# Reading the interface of a minibinder for a Macrococcus GAF domain protein

A proline near the tip of the target's N-terminal tail marked one end of this binding site, offering its nonpolar ring as a packing surface. The target was a GAF domain-containing protein from Macrococcus, possibly just one domain of it, and the binder was a 79-residue minibinder. All structures and outcomes here came from computation, so they are plausible predictions that no experiment has checked.

Target sequence: MPFDYQQHLYELRQSLRVDFAGIAMPSDLAVQDDIRWLHVSGADNERYQRIHLQRGKGIAGSVMKSGRAWLEHHIDAHTFPDDRFNYPIIRSEKLTSFIAVPLWKYNRVAGVLLLGNRENRPLADNIQQLVDLNLAAGFGPFYGEDVFNCGQPG

Starting binder: MSREEELKEEIEFTESYIKGLKRAIKILERMLAEFALGNENPNFTEELAQDVKKDFIKKLKRAKAKLKRLKKELKEVQQ

Predicted starting complex, target first:
């Protein structure tokens, strides 16, 4: 693969001071399904490799379907979404906060970037803006140009 | 994909990243100039903007070094 996902994920973890960074992608972009965590940095184990999501399921499947970022500064049973959703990446990586953003190609969500912290370490209050700045600078085959000046999301 | 095709694609990604980093650094420089005039930014402190700019400069330096290596390798493959 000509784009070095591992290097960029590691640099994002350092720049944004997060414990975990990962990219989920569908094996079939046309239906946005069979979503797998293909590249990760800061994983505690290899359990993420066994995660397979359908569109609309889990964190990555939900963002893939909605096309909207999902930010949780503190995962809490009272405020966290419908508990009937299975969130395996949160469980396997023991995340207590996260931001998940869509990665766009040609007006389609083609992947999901997840950044998260453990042990109640906070995300920066402006984490969404920091992610947006880093993605606008370039992230491989996904939007590497004027995200801030683009007339469309992503 | 041939090695030449891989190198050309990797060079394209790296060139785009360098361009994006330069643009982002300019945005941060404008933000810092506004702080120097006494203006505020609701999403950044001056210190945070300085830290992000410093980080992007490091990334830019690494990306430029990578581009030089890739272009040298491409030249060798093409003979």
């Amino acid at each position: 693969m000509p784009f070095d996902y591992q290097q960029h994920l590691y640099e994002l973890r350092q720049s944004l001071r997060v414990d975990f960074a990962g990219i989920a992608m569908p094996s079939d972009l046309a239906v946005q399904d069979d979503i797998r965590w293909l590249h990760v940095s800061g994983a505690d184990n290899e359990r993420y490799q066994r995660i397979h999501l359908q569109r609309g399921k889990g964190i990555a499947g939900s963002v893939m379907k909605s096309g909207r970022a999902w930010l949780e500064h503190h995962i809490d049973a009272h405020t966290f979404p419908d508990d009937r959703f299975n969130y395996p990446i949160i469980r396997s990586e023991k995340l207590t906060s996260f931001i998940a953003v869509p990665l766009w190609k040609y007006n389609r969500v083609a992947g999901v970037l997840l950044l998260g912290n453990r042990e109640n370490r906070p995300l920066a209050d402006n984490i969404q803006q920091l992610v947006d700045l880093n993605l606008a600078a370039g992230f491989g085959p996904f939007y590497g140009e004027d995200v801030f000046n683009c007339g469309q999301p992503g | 994909m041939s090695r030449e095709e891989e190198l050309k694609e990797e060079i394209e990604f790296t060139e785009s990243y360098i361009k994006g980093l330069k643009r982002a650094i300019k945005i941060l420089e404008r933000m810092l100039a506004e702080f120097a005039l006494g203006n505020e930014n609701p999403n950044f402190t001056e210190e945070l903007a300085q830290d992000v700019k410093k980080d992007f400069i490091k990334k830019l330096k690494r990306a430029k070094a990578k581009l030089k290596r890739l272009k040298k390798e491409l030249k060798e493959v093409q003979q």

The binder's first helix lay against target Pro2 and the stretch around Ala137, a loop reached target Gln129, and the second helix met target Leu133, Ser15 and Glu11. Each mutant was made from the parent, meaning the best binder up to that point.

## 1. Valine in place of Ala24

Ala24, on the binder's first helix, had no lasting contact with the target. With valine there, computed binding went up, and this mutant became the parent. Val24 nestled against target Leu133, Ala136 and Ala137, its extra methyl groups probably filling a small hydrophobic gap. Binder Arg23 also gained a hydrogen bond to the backbone of target Ala136.

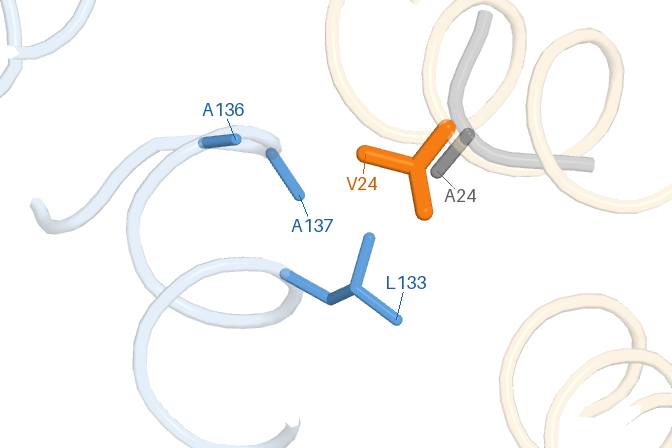
Valine (orange) in place of Ala24 (gray), with target Leu133, Ala136 and Ala137 in blue. In every panel, a dashed line is a polar contact in that particular model; some don't hold up in repeat predictions, and the text doesn't count them.

## 2. Tryptophan in place of Val24, lysine in place of Val52, methionine in place of Phe56

All three original residues bordered target Leu133: Val24 and Phe56 rested on it, while Val52 only grazed it. Computed binding fell sharply, and no reliable pose emerged. Crowding by tryptophan or a charge beside this nonpolar patch could have been responsible.

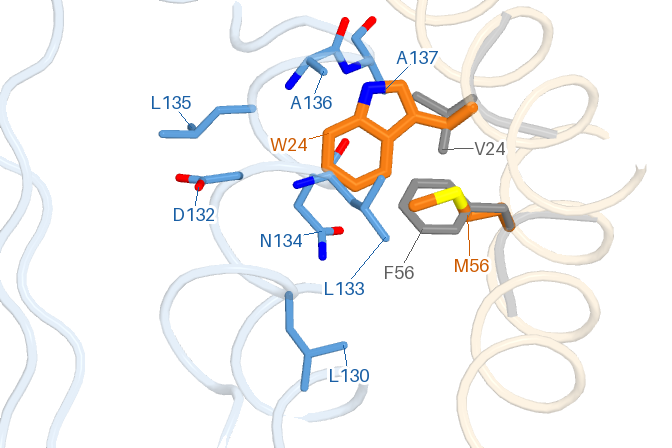
Trp24 and Met56 overlaid on the parent's pose, near target Leu133, Asn134 and Ala137.

## 3. Threonine in place of Glu10, alanine in place of Lys59, glutamate in place of Arg62

Glu10 had touched target Pro2, Lys59 had hydrogen-bonded to target Ser15 and Asn134, and Arg62 had formed a salt bridge with target Glu11. Computed binding went down. The binder shifted, bringing Ala59 against target Lys94 and leaving Thr10 and Glu62 without steady partners. Lost polar bonds and repulsion from target Glu11 were plausible causes.

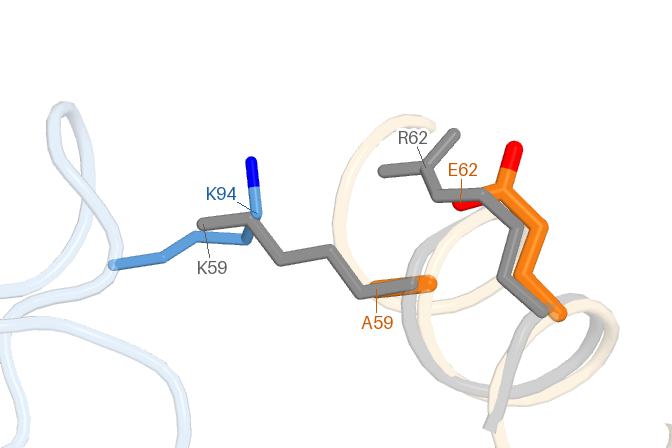
Ala59 and Glu62 with target Lys94, the parent overlaid on the mutant's pose.

## 4. Alanine in place of Val24, glycine in place of Asn43, glutamate in place of Arg62

Val24 had covered the target's Leu133 patch, and Arg62 had paired with its Glu11. In the binder's loop, Asn43 had touched target Gln129 and bonded through its backbone to target Asn126. A large drop in computed binding followed, with no dependable placement. The starting binder had docked with Ala24, so a looser loop or the reversed charge probably contributed.

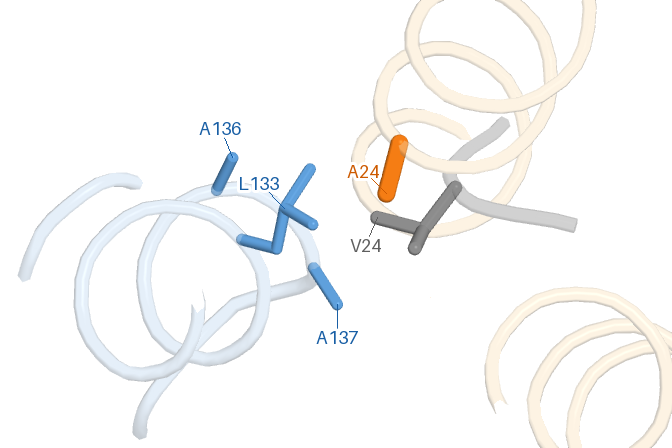
Alanine in place of Val24, beside target Leu133, Ala136 and Ala137.

## 5. Tyrosine in place of Phe13

Phe13, on the first helix, sat among target Pro2, Phe3, Gly140 and Pro141. Computed binding held about level, and the parent stayed. Tyrosine kept the same neighbors, suggesting that the ring did the work and the hydroxyl added little.

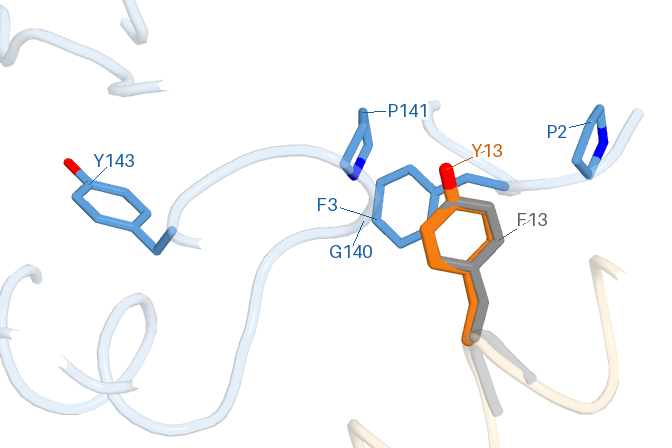
Tyrosine in place of Phe13, among target Pro2, Phe3, Gly140 and Pro141.

## 6. Glutamine in place of Arg23

Arg23 had reached from the first helix to the backbone of target Ala136. The swap left computed binding essentially unchanged and was not kept. Gln23 made no steady contact, so that hydrogen bond was apparently dispensable, perhaps because water could replace it.

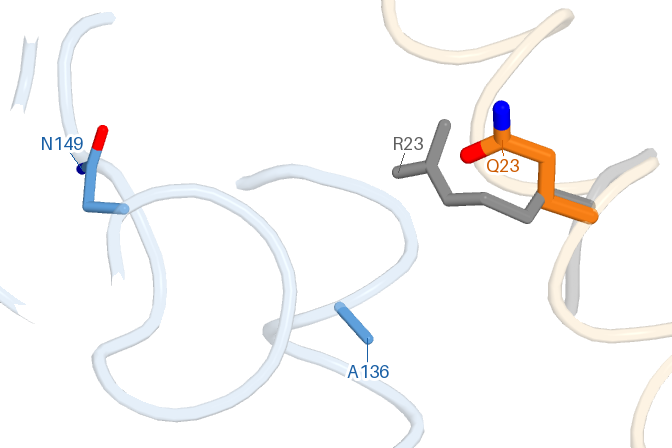
Glutamine in place of Arg23, with target Ala136 and Asn149.

## 7. Lysine in place of Phe13

The ring of Phe13 had lain against target Pro2 and Pro141. With lysine, computed binding went far down, and the binder had no trustworthy pose. A flexible, charged chain probably could not replace the flat aromatic face that proline rings favor.

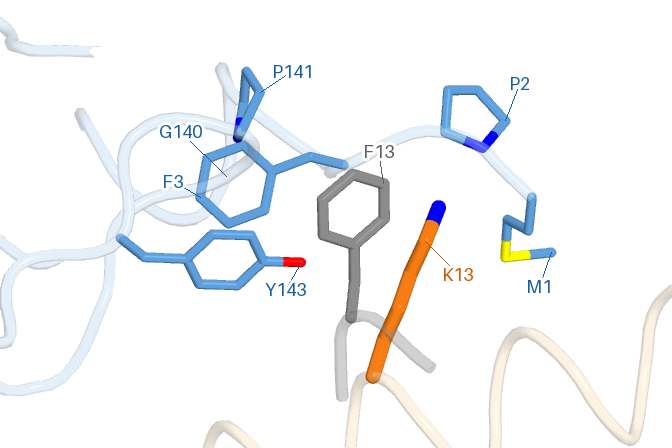
Lysine in place of Phe13, near target Pro2, Phe3 and Pro141.

## 8. Methionine in place of Gly20, histidine in place of Lys59, lysine in place of Arg62

Gly20, on the first helix, had skimmed target Ala136 and Ala137, while Lys59 and Arg62 had held target Ser15, Asn134 and Glu11. Computed binding dropped steeply. The binder moved, with Met20 on target Trp104 and Tyr143, and His59 and Lys62 on target Tyr106. The original pose may have lacked room for methionine, although the altered polar residues could also have mattered.

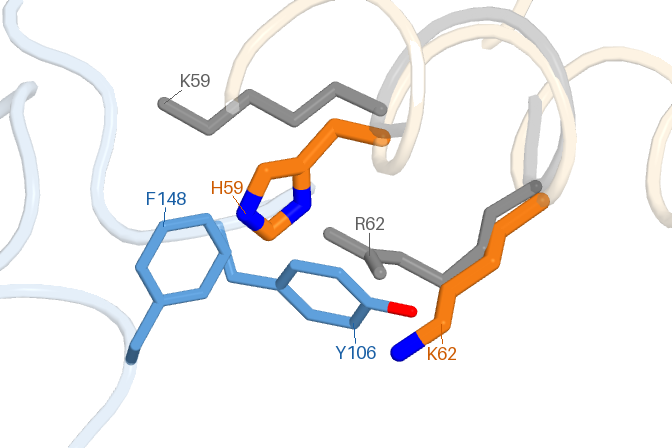
His59 and Lys62 near target Tyr106 and Phe148, the parent overlaid on the mutant's pose.

## 9. Arginine in place of Phe13

Phe13 had bridged the target's tail and its Pro141 loop. Arginine sent computed binding down a long way. It hydrogen-bonded to the backbone of target Met1, but the ring's packing was gone. Binder Glu9 and Glu10 also left target Pro2, and binder Lys59 lost target Asn134, suggesting that the ring had helped seat both helices.

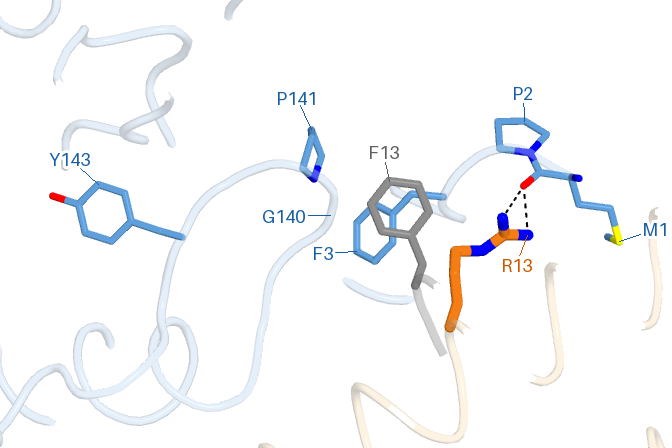
Arginine in place of Phe13, with target Met1, Pro2, Phe3 and Pro141.

## 10. Tyrosine in place of Asp55

Asp55, on the second helix, had hydrogen-bonded to target Ser15. Computed binding plunged, leaving no convincing pose. The bulky ring probably did not fit where a short carboxylate had met the serine hydroxyl.

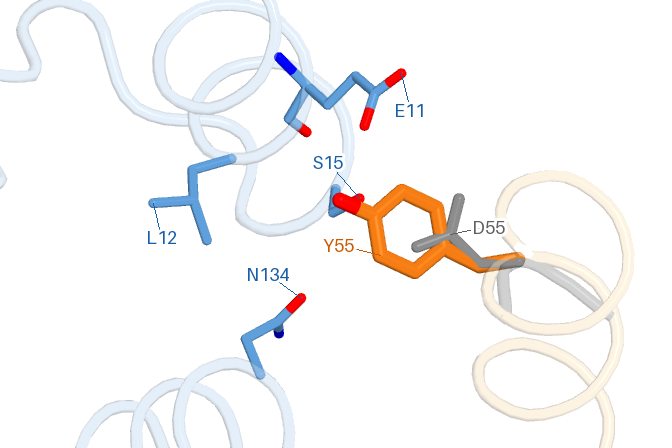
Tyrosine in place of Asp55, overlaid on the parent's pose near target Glu11, Ser15 and Asn134.

## 11. Arginine in place of Phe13, phenylalanine in place of Tyr17, alanine in place of Val24

Along the first helix, Phe13 had met the target's prolines, Tyr17 its His8, Ala137 and Gly138, and Val24 its Leu133 patch. The loss in computed binding was large, and the pose became uncertain. Arg13 and Ala24 had each been unfavorable alone, so little could be learned about Phe17.

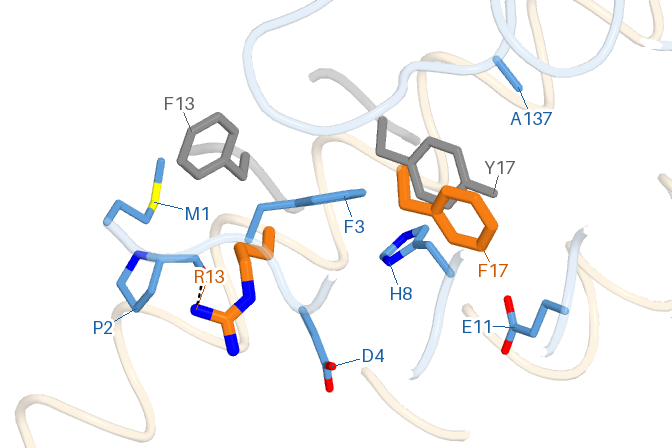
Arg13 and Phe17 near target Pro2, Phe3, His8 and Ala137.

## 12. Lysine in place of Phe13, methionine in place of Leu21, valine in place of Phe56

Phe13 had contacted the target's prolines, Leu21 its Ala137, and Phe56 its Leu133 and Asn134. Computed binding fell far below the parent's, with no settled pose. Lys13 alone had done likewise, masking any effect of the other mutations.

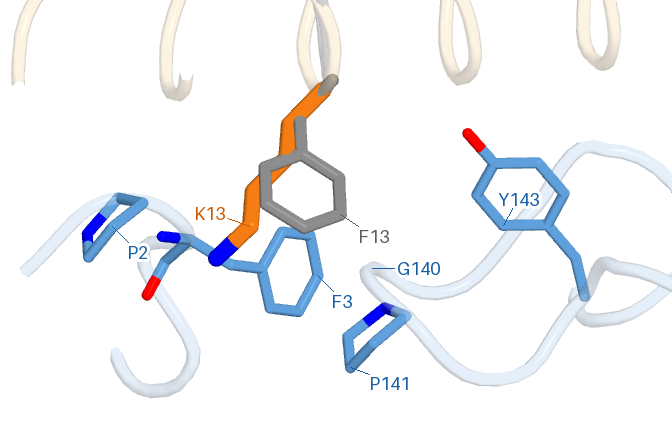
Lysine in place of Phe13, overlaid on the parent's pose by target Pro2, Phe3 and Pro141.

## 13. Leucine in place of Gly20, histidine in place of Arg23, tyrosine in place of Lys59

Gly20 and Arg23 had faced target Ala136, and Lys59 had linked target Ser15 and Asn134. Computed binding went down heavily. In a different pose, Leu20 met target Thr96, His23 met target Phe80, and Tyr59 bonded to target Asp44 while leaning on target Lys94. Bulk at position 20 may again have displaced the helix, but again Lys59 was lost too.

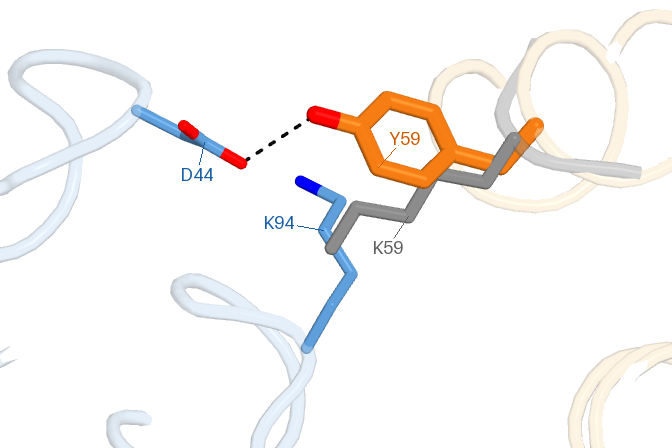
Tyrosine in place of Lys59 with target Asp44 and Lys94, the parent overlaid on the mutant's pose.

## 14. Leucine in place of Glu9, leucine in place of Tyr17, arginine in place of Lys59

Glu9 had touched the target's Pro2, Tyr17 its His8, Ala137 and Gly138, and Lys59 its Ser15 and Asn134. Together the mutations lowered computed binding greatly. Leu9 kept the proline contact, but Leu17 scarcely reached its neighbors, and Arg59 bonded only to target Asn134. Thinner packing and the missing serine bond were both likely contributors.

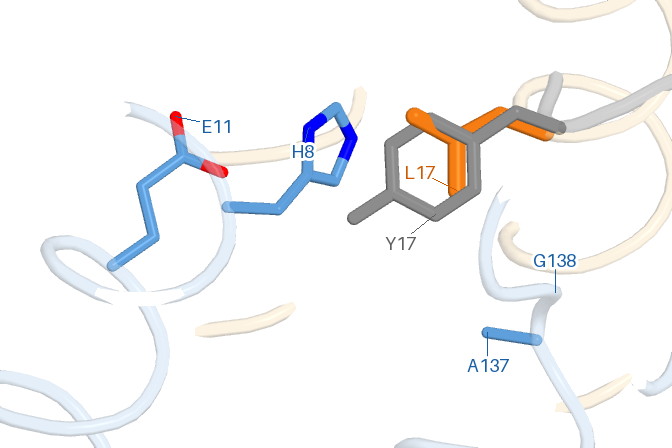
Leucine in place of Tyr17, near target His8, Ala137 and Gly138.

## 15. Arginine in place of Glu9, methionine in place of Glu10, tyrosine in place of Asn43

Both glutamates had rested on target Pro2, and Asn43 had met target Asn126 and Gln129. Computed binding rose, and all three mutations passed into the new parent. The new residues kept the same partners, while binder Glu6 gained a hydrogen bond to the backbone of target Met1. More nonpolar surface might have helped, but the contacts singled out no cause.

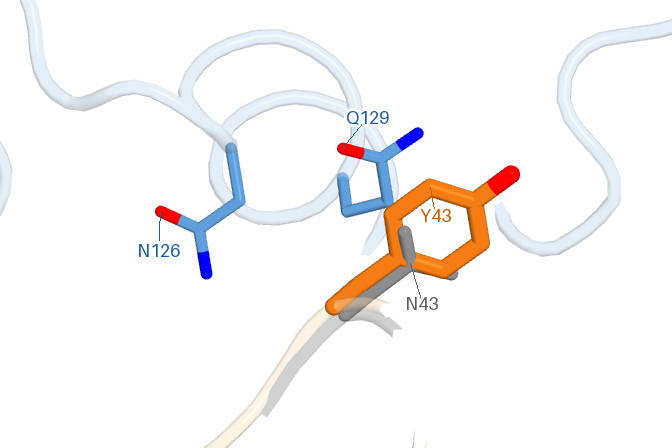
Tyrosine in place of Asn43, beside target Asn126 and Gln129.

## 16. Lysine in place of Glu6

Glu6, early in the first helix, had bonded to the backbone of target Met1. Computed binding hardly moved, so the parent was retained. Lys6 lost that bond and merely brushed target Pro2, making the bond an unlikely explanation for the preceding gain.

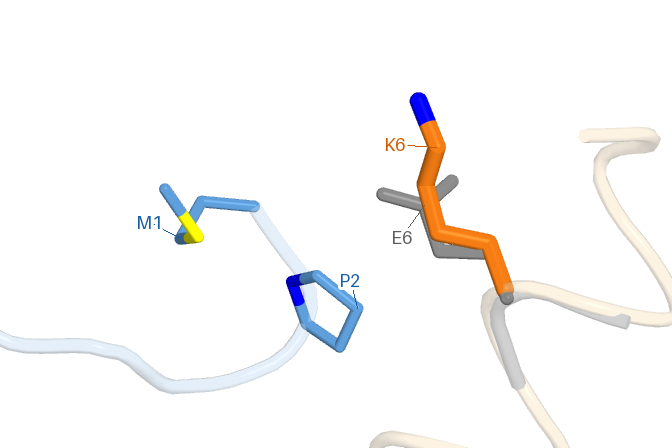
Lysine in place of Glu6, near target Met1 and Pro2.

## 17. Leucine in place of Ile27

Ile27, on the first helix, only just reached target Leu133. There was no appreciable change in computed binding, and isoleucine stayed. Leucine made the same glancing contact, as might be expected of a similar side chain at the rim.

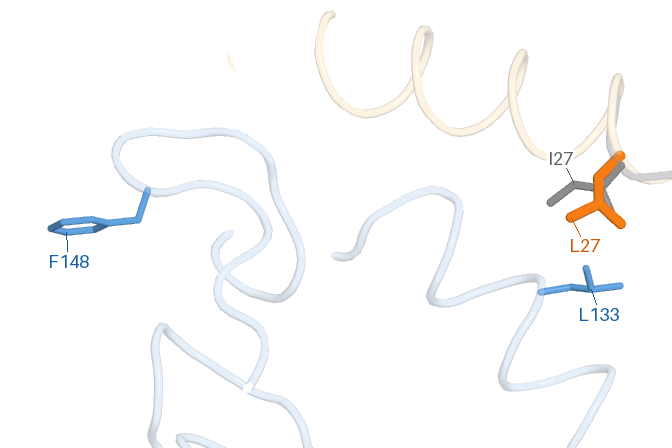
Leucine in place of Ile27, with target Leu133 and Phe148.

## 18. Asparagine in place of Leu28, proline in place of Leu48, serine in place of Asp55

Leu28 and Leu48 had lightly touched target Leu133 and Asn126, respectively, and Asp55 had bonded to target Ser15. Computed binding went down sharply, and the binder could not be placed reliably. Proline may have disrupted the second helix, though losing the aspartate or Leu28 could also have hurt.

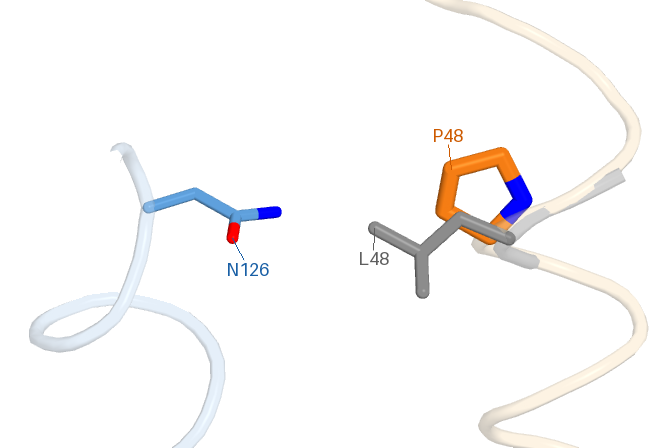
Proline in place of Leu48, overlaid on the parent's pose near target Asn126.

## The final design and what the target favored

Mutant 15 was the best overall, carrying Arg9, Met10, Val24 and Tyr43. Its computed binding was far above the starting binder's, and its interface was predicted with confidence.

Final binder: MSREEELKRMIEFTESYIKGLKRVIKILERMLAEFALGNENPYFTEELAQDVKKDFIKKLKRAKAKLKRLKKELKEVQQ

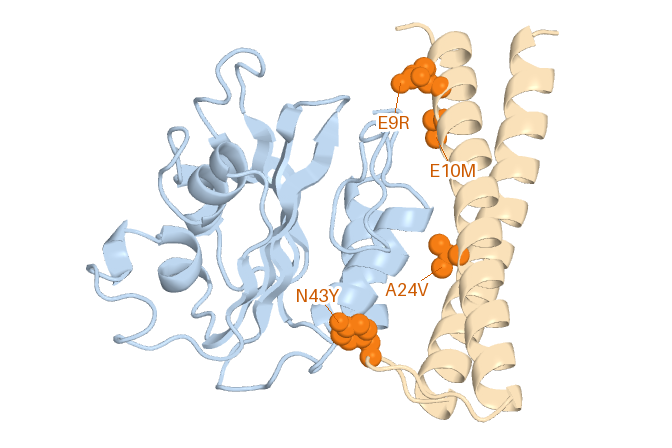
The final complex, with the target pale blue, the binder pale orange and side chains that differ from the start as orange spheres.

The predictions favored an aromatic ring at binder position 13, either phenylalanine or tyrosine, against the target's prolines, and a compact hydrophobe such as valine at 24 against target Leu133, Ala136 and Ala137. They also preferred aspartate to tyrosine at 55, facing target Ser15.

Support for binder Tyr17, Gly20, Phe56, Lys59 and Arg62 came only from combined mutations. It pointed to aromatic packing at 17 and 56, minimal bulk at 20, lysine at 59 linking target Ser15 and Asn134, and a positive charge at 62 opposite target Glu11. Binder Phe44 also covered target Leu133 but was never varied, while positions 6, 23 and 27 each tolerated a substitution.

The predictions argued most clearly against a positive charge at binder position 13 and a bulky ring at 55, and more tentatively against large side chains at 20 or 24, an acid at 62 and proline within the second helix.